# A nanobody at the surface of a DksA/TraR zinc finger protein

The starting design was a 122-residue nanobody that sat across helices and loops of its target, a DksA/TraR C4-type zinc finger domain-containing protein from Alphaproteobacteria. All structures and binding effects described here were computed, not measured.

Target sequence: MPSQFEQKDAPRFEALIRNELAELQRLAAGTASDRAPVELDQQSVGRLSRMDAMQGQALAQASGQRRQARKVALEMALRRLEAGEFGECLDCGEPIAIKRLDIDPAATLCIACAQRNAG

Starting nanobody: QVQLQESGGGLVQPGGSLRLSCAASGFKFSNYFLSWVRQAPGEGREWVSSINHNGKKKYYADSVKGRFTIARDNVKNTLYLLMDSLKSDDTAVYYCAKADFSGGSPFDFEYWGQGTQVTVSS

Here is the predicted structure of the unmutated complex.
Amino acid sequence: MPSQFEQKDAPRFEALIRNELAELQRLAAGTASDRAPVELDQQSVGRLSRMDAMQGQALAQASGQRRQARKVALEMALRRLEAGEFGECLDCGEPIAIKRLDIDPAATLCIACAQRNAG
Amino acid sequence: QVQLQESGGGLVQPGGSLRLSCAASGFKFSNYFLSWVRQAPGEGREWVSSINHNGKKKYYADSVKGRFTIARDNVKNTLYLLMDSLKSDDTAVYYCAKADFSGGSPFDFEYWGQGTQVTVSS
Repeated sequence: MPSQFEQKDAPRFEALIRNELAELQRLAAGTASDRAPVELDQQSVGRLSRMDAMQGQALAQASGQRRQARKVALEMALRRLEAGEFGECLDCGEPIAIKRLDIDPAATLCIACAQRNAG
Repeated sequence: QVQLQESGGGLVQPGGSLRLSCAASGFKFSNYFLSWVRQAPGEGREWVSSINHNGKKKYYADSVKGRFTIARDNVKNTLYLLMDSLKSDDTAVYYCAKADFSGGSPFDFEYWGQGTQVTVSS
């Protein structure tokens, strides 16, 4: 098995990317009400119940930002597939290992360049 | 400490030009893939442009291709964005970014500055 992406792999990666994009769209639709303003008129449970609701709203908002960032990354990966550029490290131009792309099809850097950019 | 400080924003008319700068310190600037991202009010963050470690590979979002130019000066540790033909849709806070790739996404930015405001209005 080759250790790098080839065009014969493109349909498989396109399906992975589109499936994750569809899931992100479902999650965004399902969490829209979680980002709505919290009703704070709590008669029987008081401040603790209100604080739990406010914490849930903050976590849903943070999750929405991460989902939007992931959506952008996957859309860029799809454009790279369409352009015949998928699987090339954006920094050095060398192939990205296919196992790395199997874990994260939005990966843009080979391991060596990613390690340099991590720290 | 990693520090990134953006400057050069301002108010311009449509069709105008700006040059943004990002002064960097606290890391070996010439090792890193670097990006510009922007955030309009009430919107999520939008990737704008990226440049590889030696400046030979440059990447642009479709919305800015042909109008924006990314550049870097590895002697001065400075990242640039030259913006021409500005439109109202370009109004945003612009950030330079160094991604932390331990999480795998190039858009999960943990190192950025305050940003610089660009406002395009007639």

Numbering runs sequentially along each chain, without an antibody scheme. In CDR1, N31 and Y32 lay against target R116, while F33 touched target L90, D91 and L109 and made a backbone hydrogen bond to target N117. In CDR2, N52, H53 and Y59 hydrogen-bonded to the target's L90–D91 loop. CDR3 contributed F101, P106 and F107, and framework W47 rested on target M76.

Each trial made substitutions in the best nanobody so far, called the template.

## CDR1 and the surrounding loops

In trial 1, the model suggested that K28T+F33P greatly loosened binding relative to the starting template. No reliable pose emerged. Binder K28 had made no lasting contact, so suspicion fell on proline, which removes the aromatic ring, restricts the backbone and cannot donate a backbone hydrogen bond.

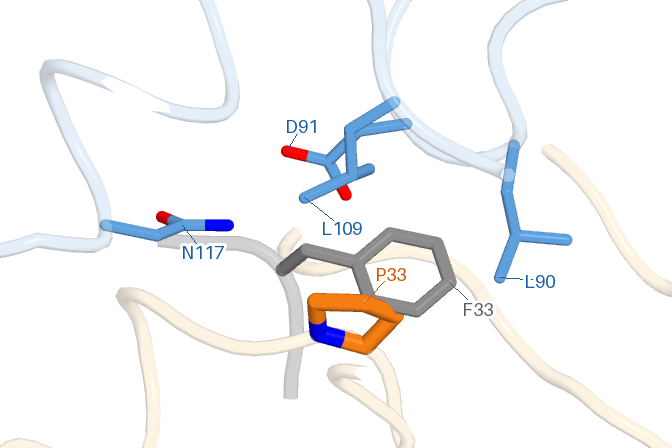
F33P is shown near target L90, D91, L109 and N117, with the old side chain gray, the new one orange and target residues blue. These views use one predicted model apiece and draw its polar contacts as dashes; the text goes by what most predictions agree on, which may be fewer bonds.

When K28T+Y32N+K57R was introduced in trial 2, predicted binding improved, and this became the template. Binder T28 stayed off the target, N32 only grazed target N117, and R57 extended lysine's light contacts to target E88. CDR1 gave up its hydrogen bonds to target R116, while binder P106 gained packing on target L109. These contacts did not clearly explain the gain, but the tolerance of K28T further implicated proline in trial 1.

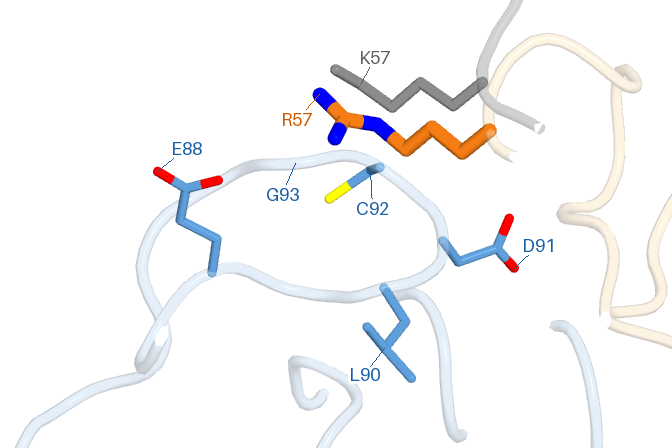
K57R is shown beside target E88 and L90 through G93.

Trial 3 brought H53W+F101M+D108H, which was predicted to worsen binding sharply. Binder W53 kept the backbone bond to target D91 but lost histidine's side-chain hydrogen bonds to target D91 and R116, a plausible cost. Binder M101 lay against target L109, A114 and N117, H108 remained peripheral, and binder F107 left target L90.

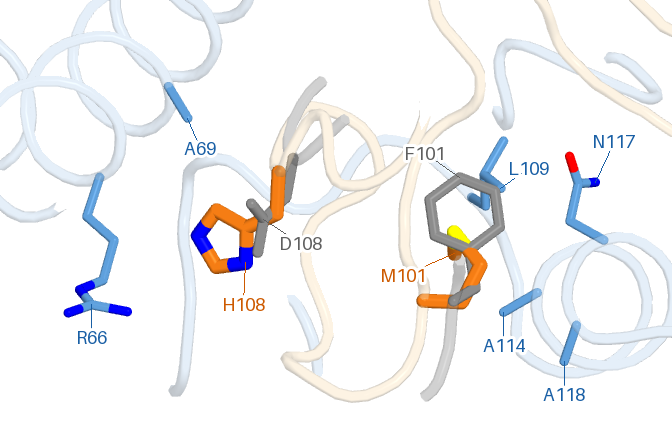
F101M and D108H are shown with target R66, A69, L109, A114, N117 and A118.

Modeling of trial 4 suggested that N32S+F33H+H53E made binding much looser. The nanobody could not be placed with confidence. In the template's pose, glutamate at binder position 53 would have faced the acidic target D91, so repulsion may have contributed, as may the more polar ring at binder position 33.

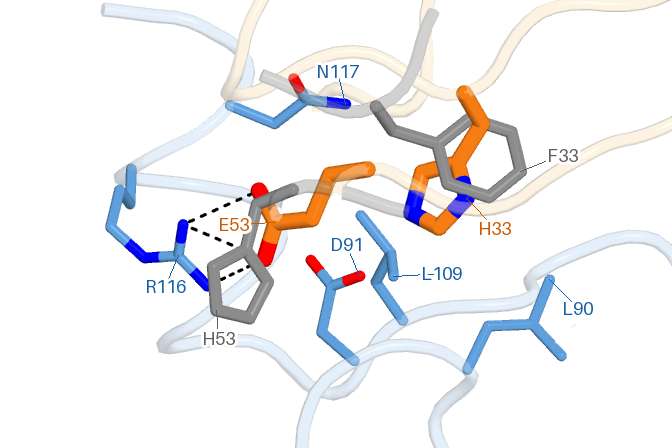
H53E and F33H are shown with target L90, D91, L109, R116 and N117.

## Along the target's L90–G93 loop

When F33L+R57S+K98R entered the template in trial 5, computed binding weakened. Binder L33 still touched target L90 but lost the packing on target D91 and the backbone bond to target N117. The short binder S57 only brushed target L90, and R98 preserved lysine's bond to the target N117 backbone. The pose moved and binder F101 lost packing too, leaving no single culprit.

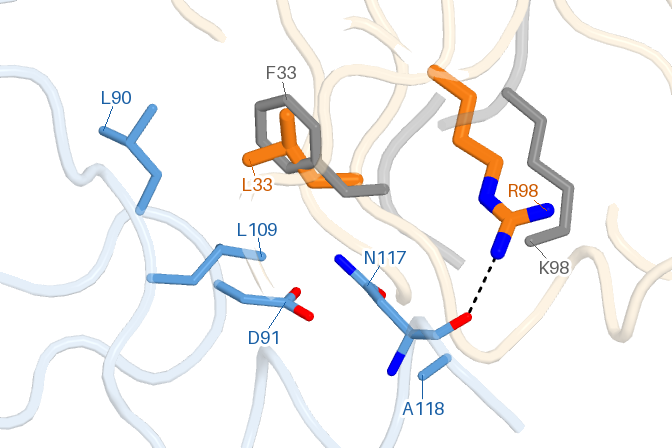
F33L and K98R are shown with target L90, D91, L109, N117 and A118.

Trial 6 brought N31Q+R57K+Y59T, which was expected to worsen binding greatly. Binder Y59 had lain against target M76 and L90 and hydrogen-bonded to the latter's backbone, whereas threonine, probably too short, made no stable contact. Binder Q31 added a backbone bond to target N117 and K57 still skimmed the loop, but in the altered pose binder H53 lost its bond to target R116.

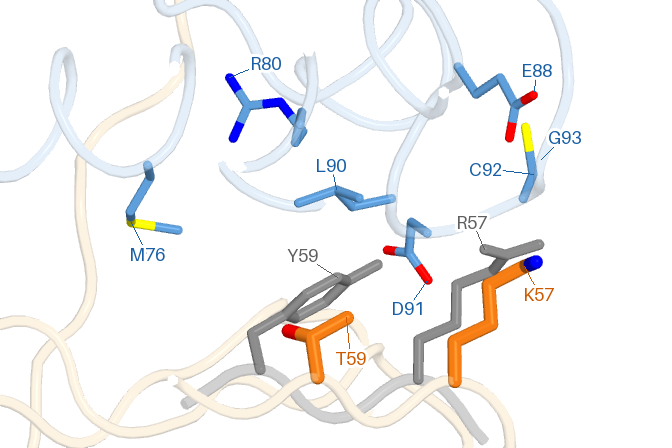
R57K and Y59T are shown with target M76, R80, E88 and L90 through G93.

The modeled complex in trial 7 suggested that R57I+Y59K loosened binding. Binder I57 settled on target C92, and binder K59 formed a salt bridge with target E85 while still touching target L90. However, tyrosine's hydrogen bond was gone, and binder F33, F101 and P106 each lost packing as the pose moved. The new charge pair apparently did not repay those losses.

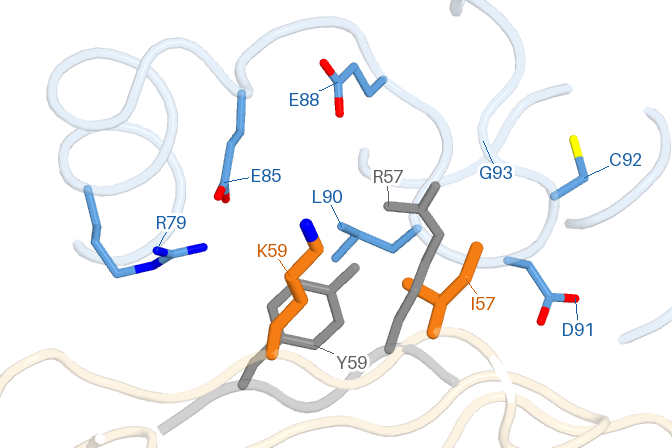
Y59K and R57I are shown with target R79, E85, E88 and L90 through G93.

When F33V+K58T was introduced in trial 8, predicted binding improved, and both substitutions were carried forward. Binder V33 gave up target L90 but kept the contact with target D91 and the backbone bond to target N117. Binder position 58 had no lasting contact before or after. The smaller valine may have let the nanobody reseat: its N32 now packed against target N117, and its F101 moved onto target A73 and M76.

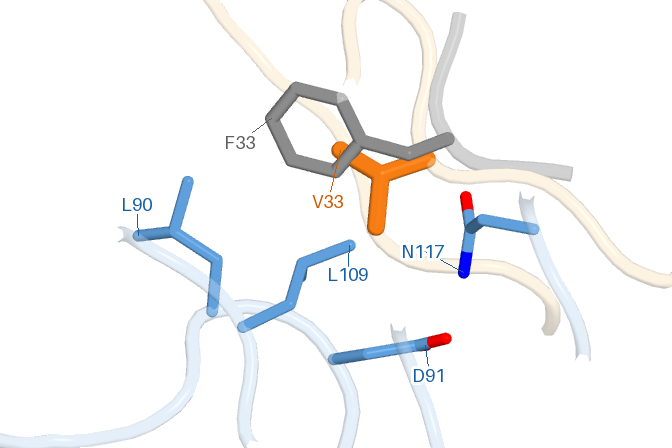
F33V is shown with target L90, D91, L109 and N117.

## CDR3 and its partners in CDR2

Trial 9 brought L34M+E110L, which improved computed binding and gave the next template. Neither new residue held a steady contact, although binder E110 had rested on target A69. The pose adjusted, and binder F101 exchanged target A73 and M76 for target A114. The benefit was presumably indirect, perhaps through loop positioning, and could not be assigned to either substitution.

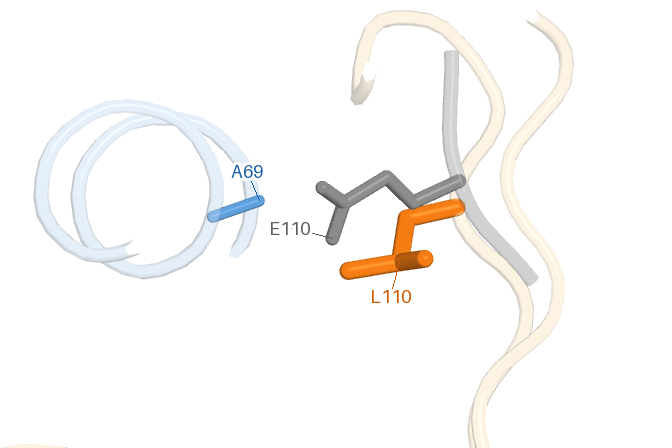
E110L is shown near target A69.

In trial 10, the model suggested that N52K+S102L+D108W loosened binding severely. It found no dependable arrangement of the complex. Binder S102 and D108 had made little or no contact, whereas N52 had hydrogen-bonded to the backbone of target D91. A long lysine might not reproduce that close fit, though added bulk in CDR3 could also have mattered.

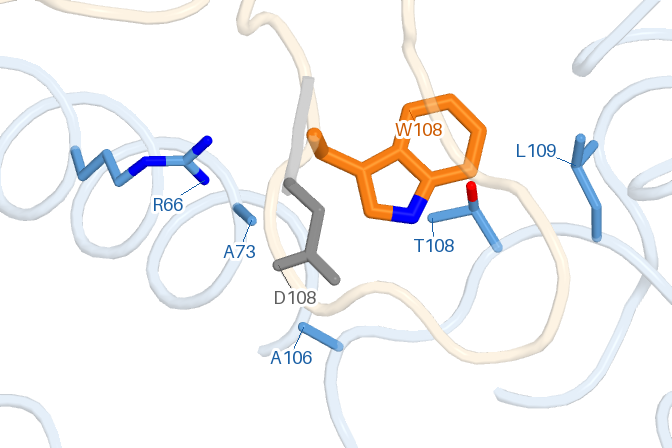
D108W is shown on the template's pose, near target R66, A73, A106, T108 and L109.

With H53Q+F101Q+F109R in trial 11, predicted binding was weakened. Binder Q53 touched target D91 without histidine's hydrogen bonds, and binder Q101 abandoned the surface formed by target L109, A114 and N117. Binder R109 only grazed target A69. The nanobody shifted, gaining contacts through W47 and S50 while losing CDR1 packing, which appeared to be a poor exchange.

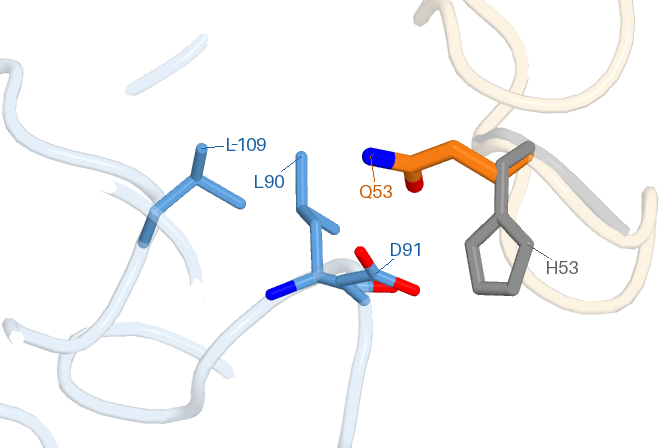
H53Q is shown with target L90, D91 and L109, with the template laid onto the new pose.

Trial 12 brought K98E+G104M+P106T, which made modeled binding far worse. Binder E98 and M104 remained marginal contacts, but T106 lost proline's packing on target A107, and binder F101 slid from target A114 to A73. Glycine permits unusual backbone angles and proline restricts them, so replacing both may have reshaped CDR3. The charge reversal at its base was another possible cause.

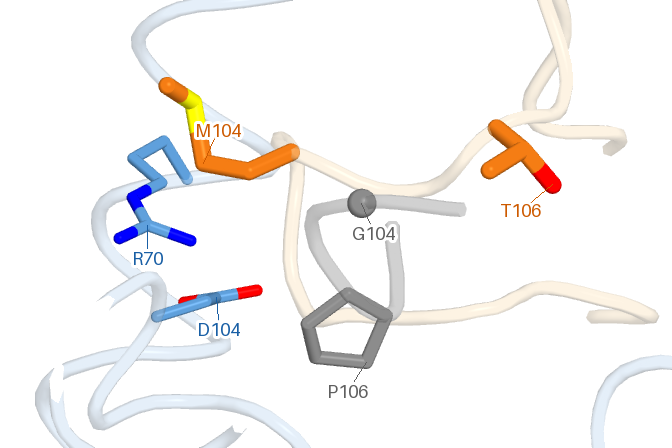
P106T and G104M are shown near target R70 and D104, with the template laid onto the new pose.

## Around target D91 and N117, and the CDR3 rim

The modeled complex in trial 13 suggested that V33I+L110Y loosened binding. Binder I33 retained the backbone bond to target N117 but leaned on target L90 instead of D91, while binder Y110 scarcely reached target R66. Leucine at binder position 33 had also lost the target D91 contact, hinting that these longer aliphatic side chains fitted less well than valine.

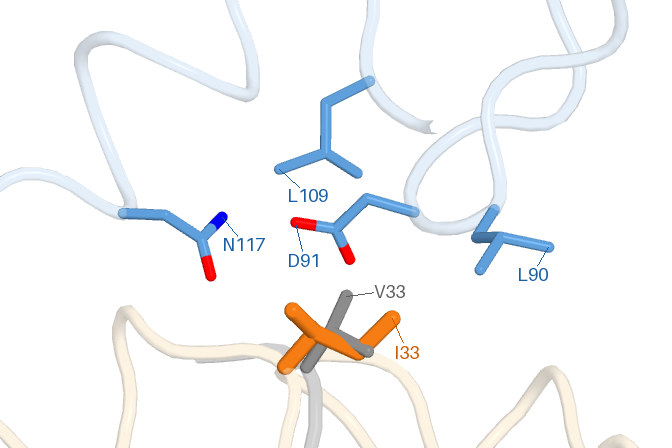
V33I is shown with target L90, D91, L109 and N117.

When N31Q+N52R+P106W was introduced in trial 14, predicted binding fell steeply, and no trustworthy pose remained. The original binder residues had touched target R116, D91 and A107, respectively. As in trial 10, a long, positive side chain had replaced binder N52, suggesting that opposite charge near target D91 was no substitute for a compact hydrogen bond. Neither trial isolated that change.

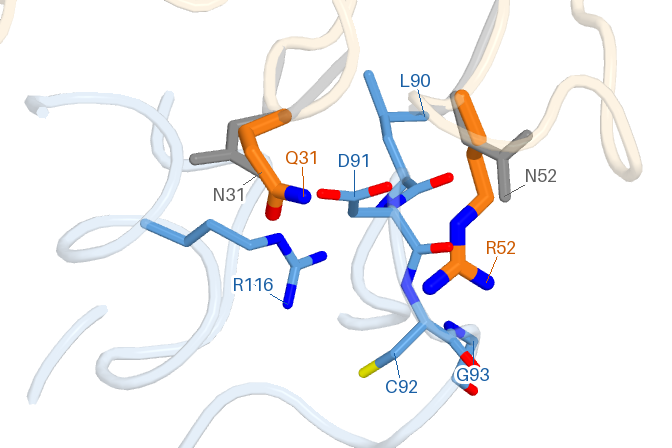
N52R and N31Q are shown on the template's pose, near target L90 through G93 and R116.

Trial 15 brought F109V+L110D, which left computed binding essentially unchanged, so the template was retained. Binder F109 had only brushed target R66, and neither replacement engaged the target. That an acid was tolerated again at binder position 110 cast doubt on charge removal as the explanation for trial 9.

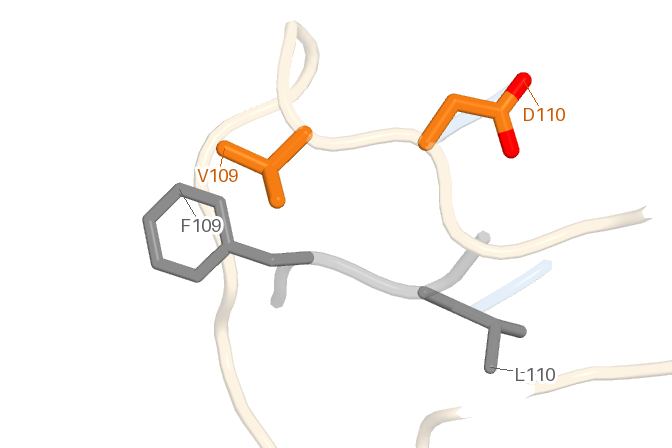
F109V and L110D are shown with the template laid onto the new pose and no target residue close enough to draw.

Modeling of trial 16 suggested that V33S+D100W+P106Y greatly loosened binding. Binder S33 traded packing on target D91 for a hydrogen bond, W100 found no stable partner, and binder Y106 lay on target L109, whereas proline had met target A107. The pose also changed. Bulky aromatics may have disturbed CDR3, but their effect could not be separated from serine's.

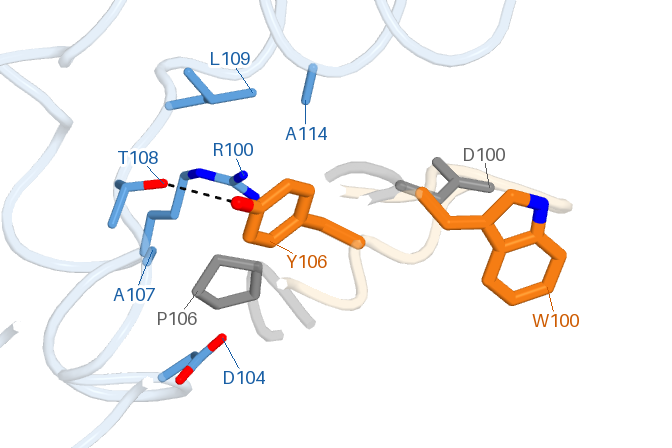
P106Y and D100W are shown near target R100, D104, A107, T108, L109 and A114, with the template laid onto the new pose.

When R57I+S102F+F109W entered the template in trial 17, predicted binding weakened. Binder R57 had by then settled against target C92, and isoleucine only skimmed that loop in the shifted pose. Binder F102 lost serine's faint contact with target A118, while binder W109 gained packing on target R66. The added hydrophobic surface seemed to go largely unused.

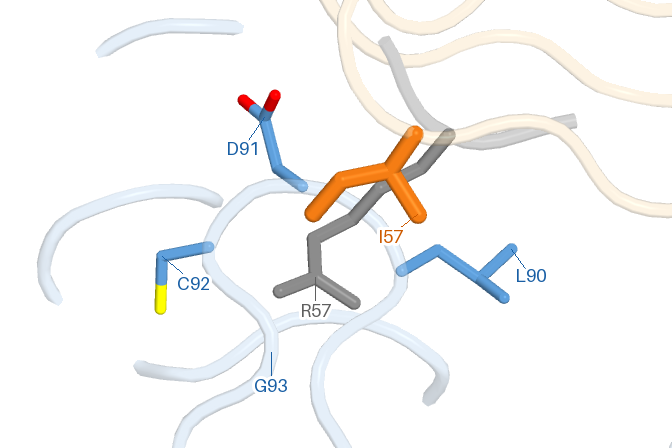
R57I is shown beside target L90, D91, C92 and G93.

Trial 18 brought T28G+V33T, which was predicted to worsen binding. Binder position 28 grazed target G119 either way. Binder T33, similar in shape to valine, kept the backbone bond to target N117 but replaced packing on target D91 with a hydrogen bond, as serine had. That bond may not have repaid the cost of stripping water from a hydroxyl, although glycine could also have made CDR1 more flexible.

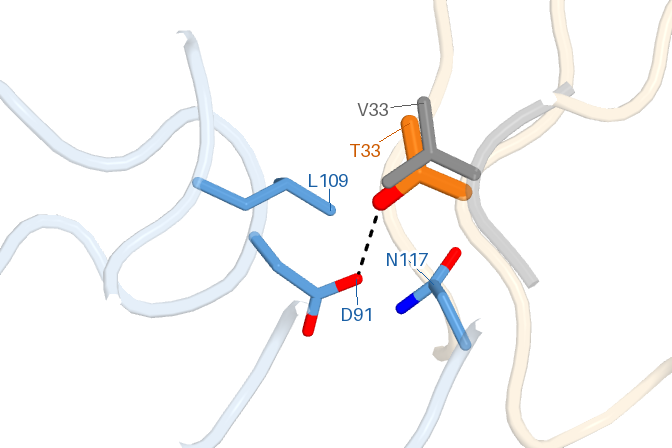
V33T is shown with target D91, L109 and N117.

## The whole interface

The best design came from trial 9 and carried K28T+Y32N+F33V+L34M+K57R+K58T+E110L. Its predicted binding was far better than that of the starting design, although the modeled interface was only moderately confident.

Final nanobody: QVQLQESGGGLVQPGGSLRLSCAASGFTFSNNVMSWVRQAPGEGREWVSSINHNGKRTYYADSVKGRFTIARDNVKNTLYLLMDSLKSDDTAVYYCAKADFSGGSPFDFLYWGQGTQVTVSS

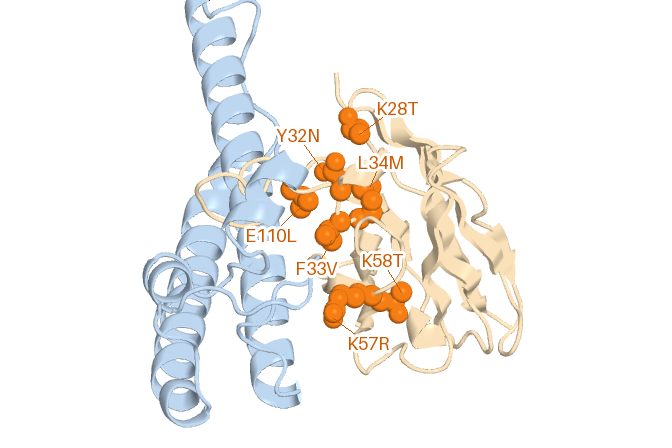
The final complex is shown with the target pale blue, the binder pale orange and side chains that differ from the start as orange spheres.

The predictions favored a binder that held both the target's L90–D91 loop and its helix around R116 and N117. Because substitutions always came in groups, the preferences at individual positions remained inferences. In CDR2, they were a compact N52 and a hydrogen-bonding H53 against target D91, Y59 reaching the backbone of target L90, and R57 alongside target C92. In CDR1, the small, nonpolar V33 fared best, packing on target D91 while its backbone bonded to target N117.

CDR3 did best with an aromatic F101 against target L109, A114 and N117, and with P106 against target A107. Binder W47 and F107 covered the target helix spanning A69 to R79 but were never varied, while binder positions 109 and 110 tolerated some change. The predictions disfavored designs with long, positive residues at binder position 52, proline or polar residues at 33, replacements for H53, Y59, F101 or P106, or extra CDR3 bulk without a surface to meet it.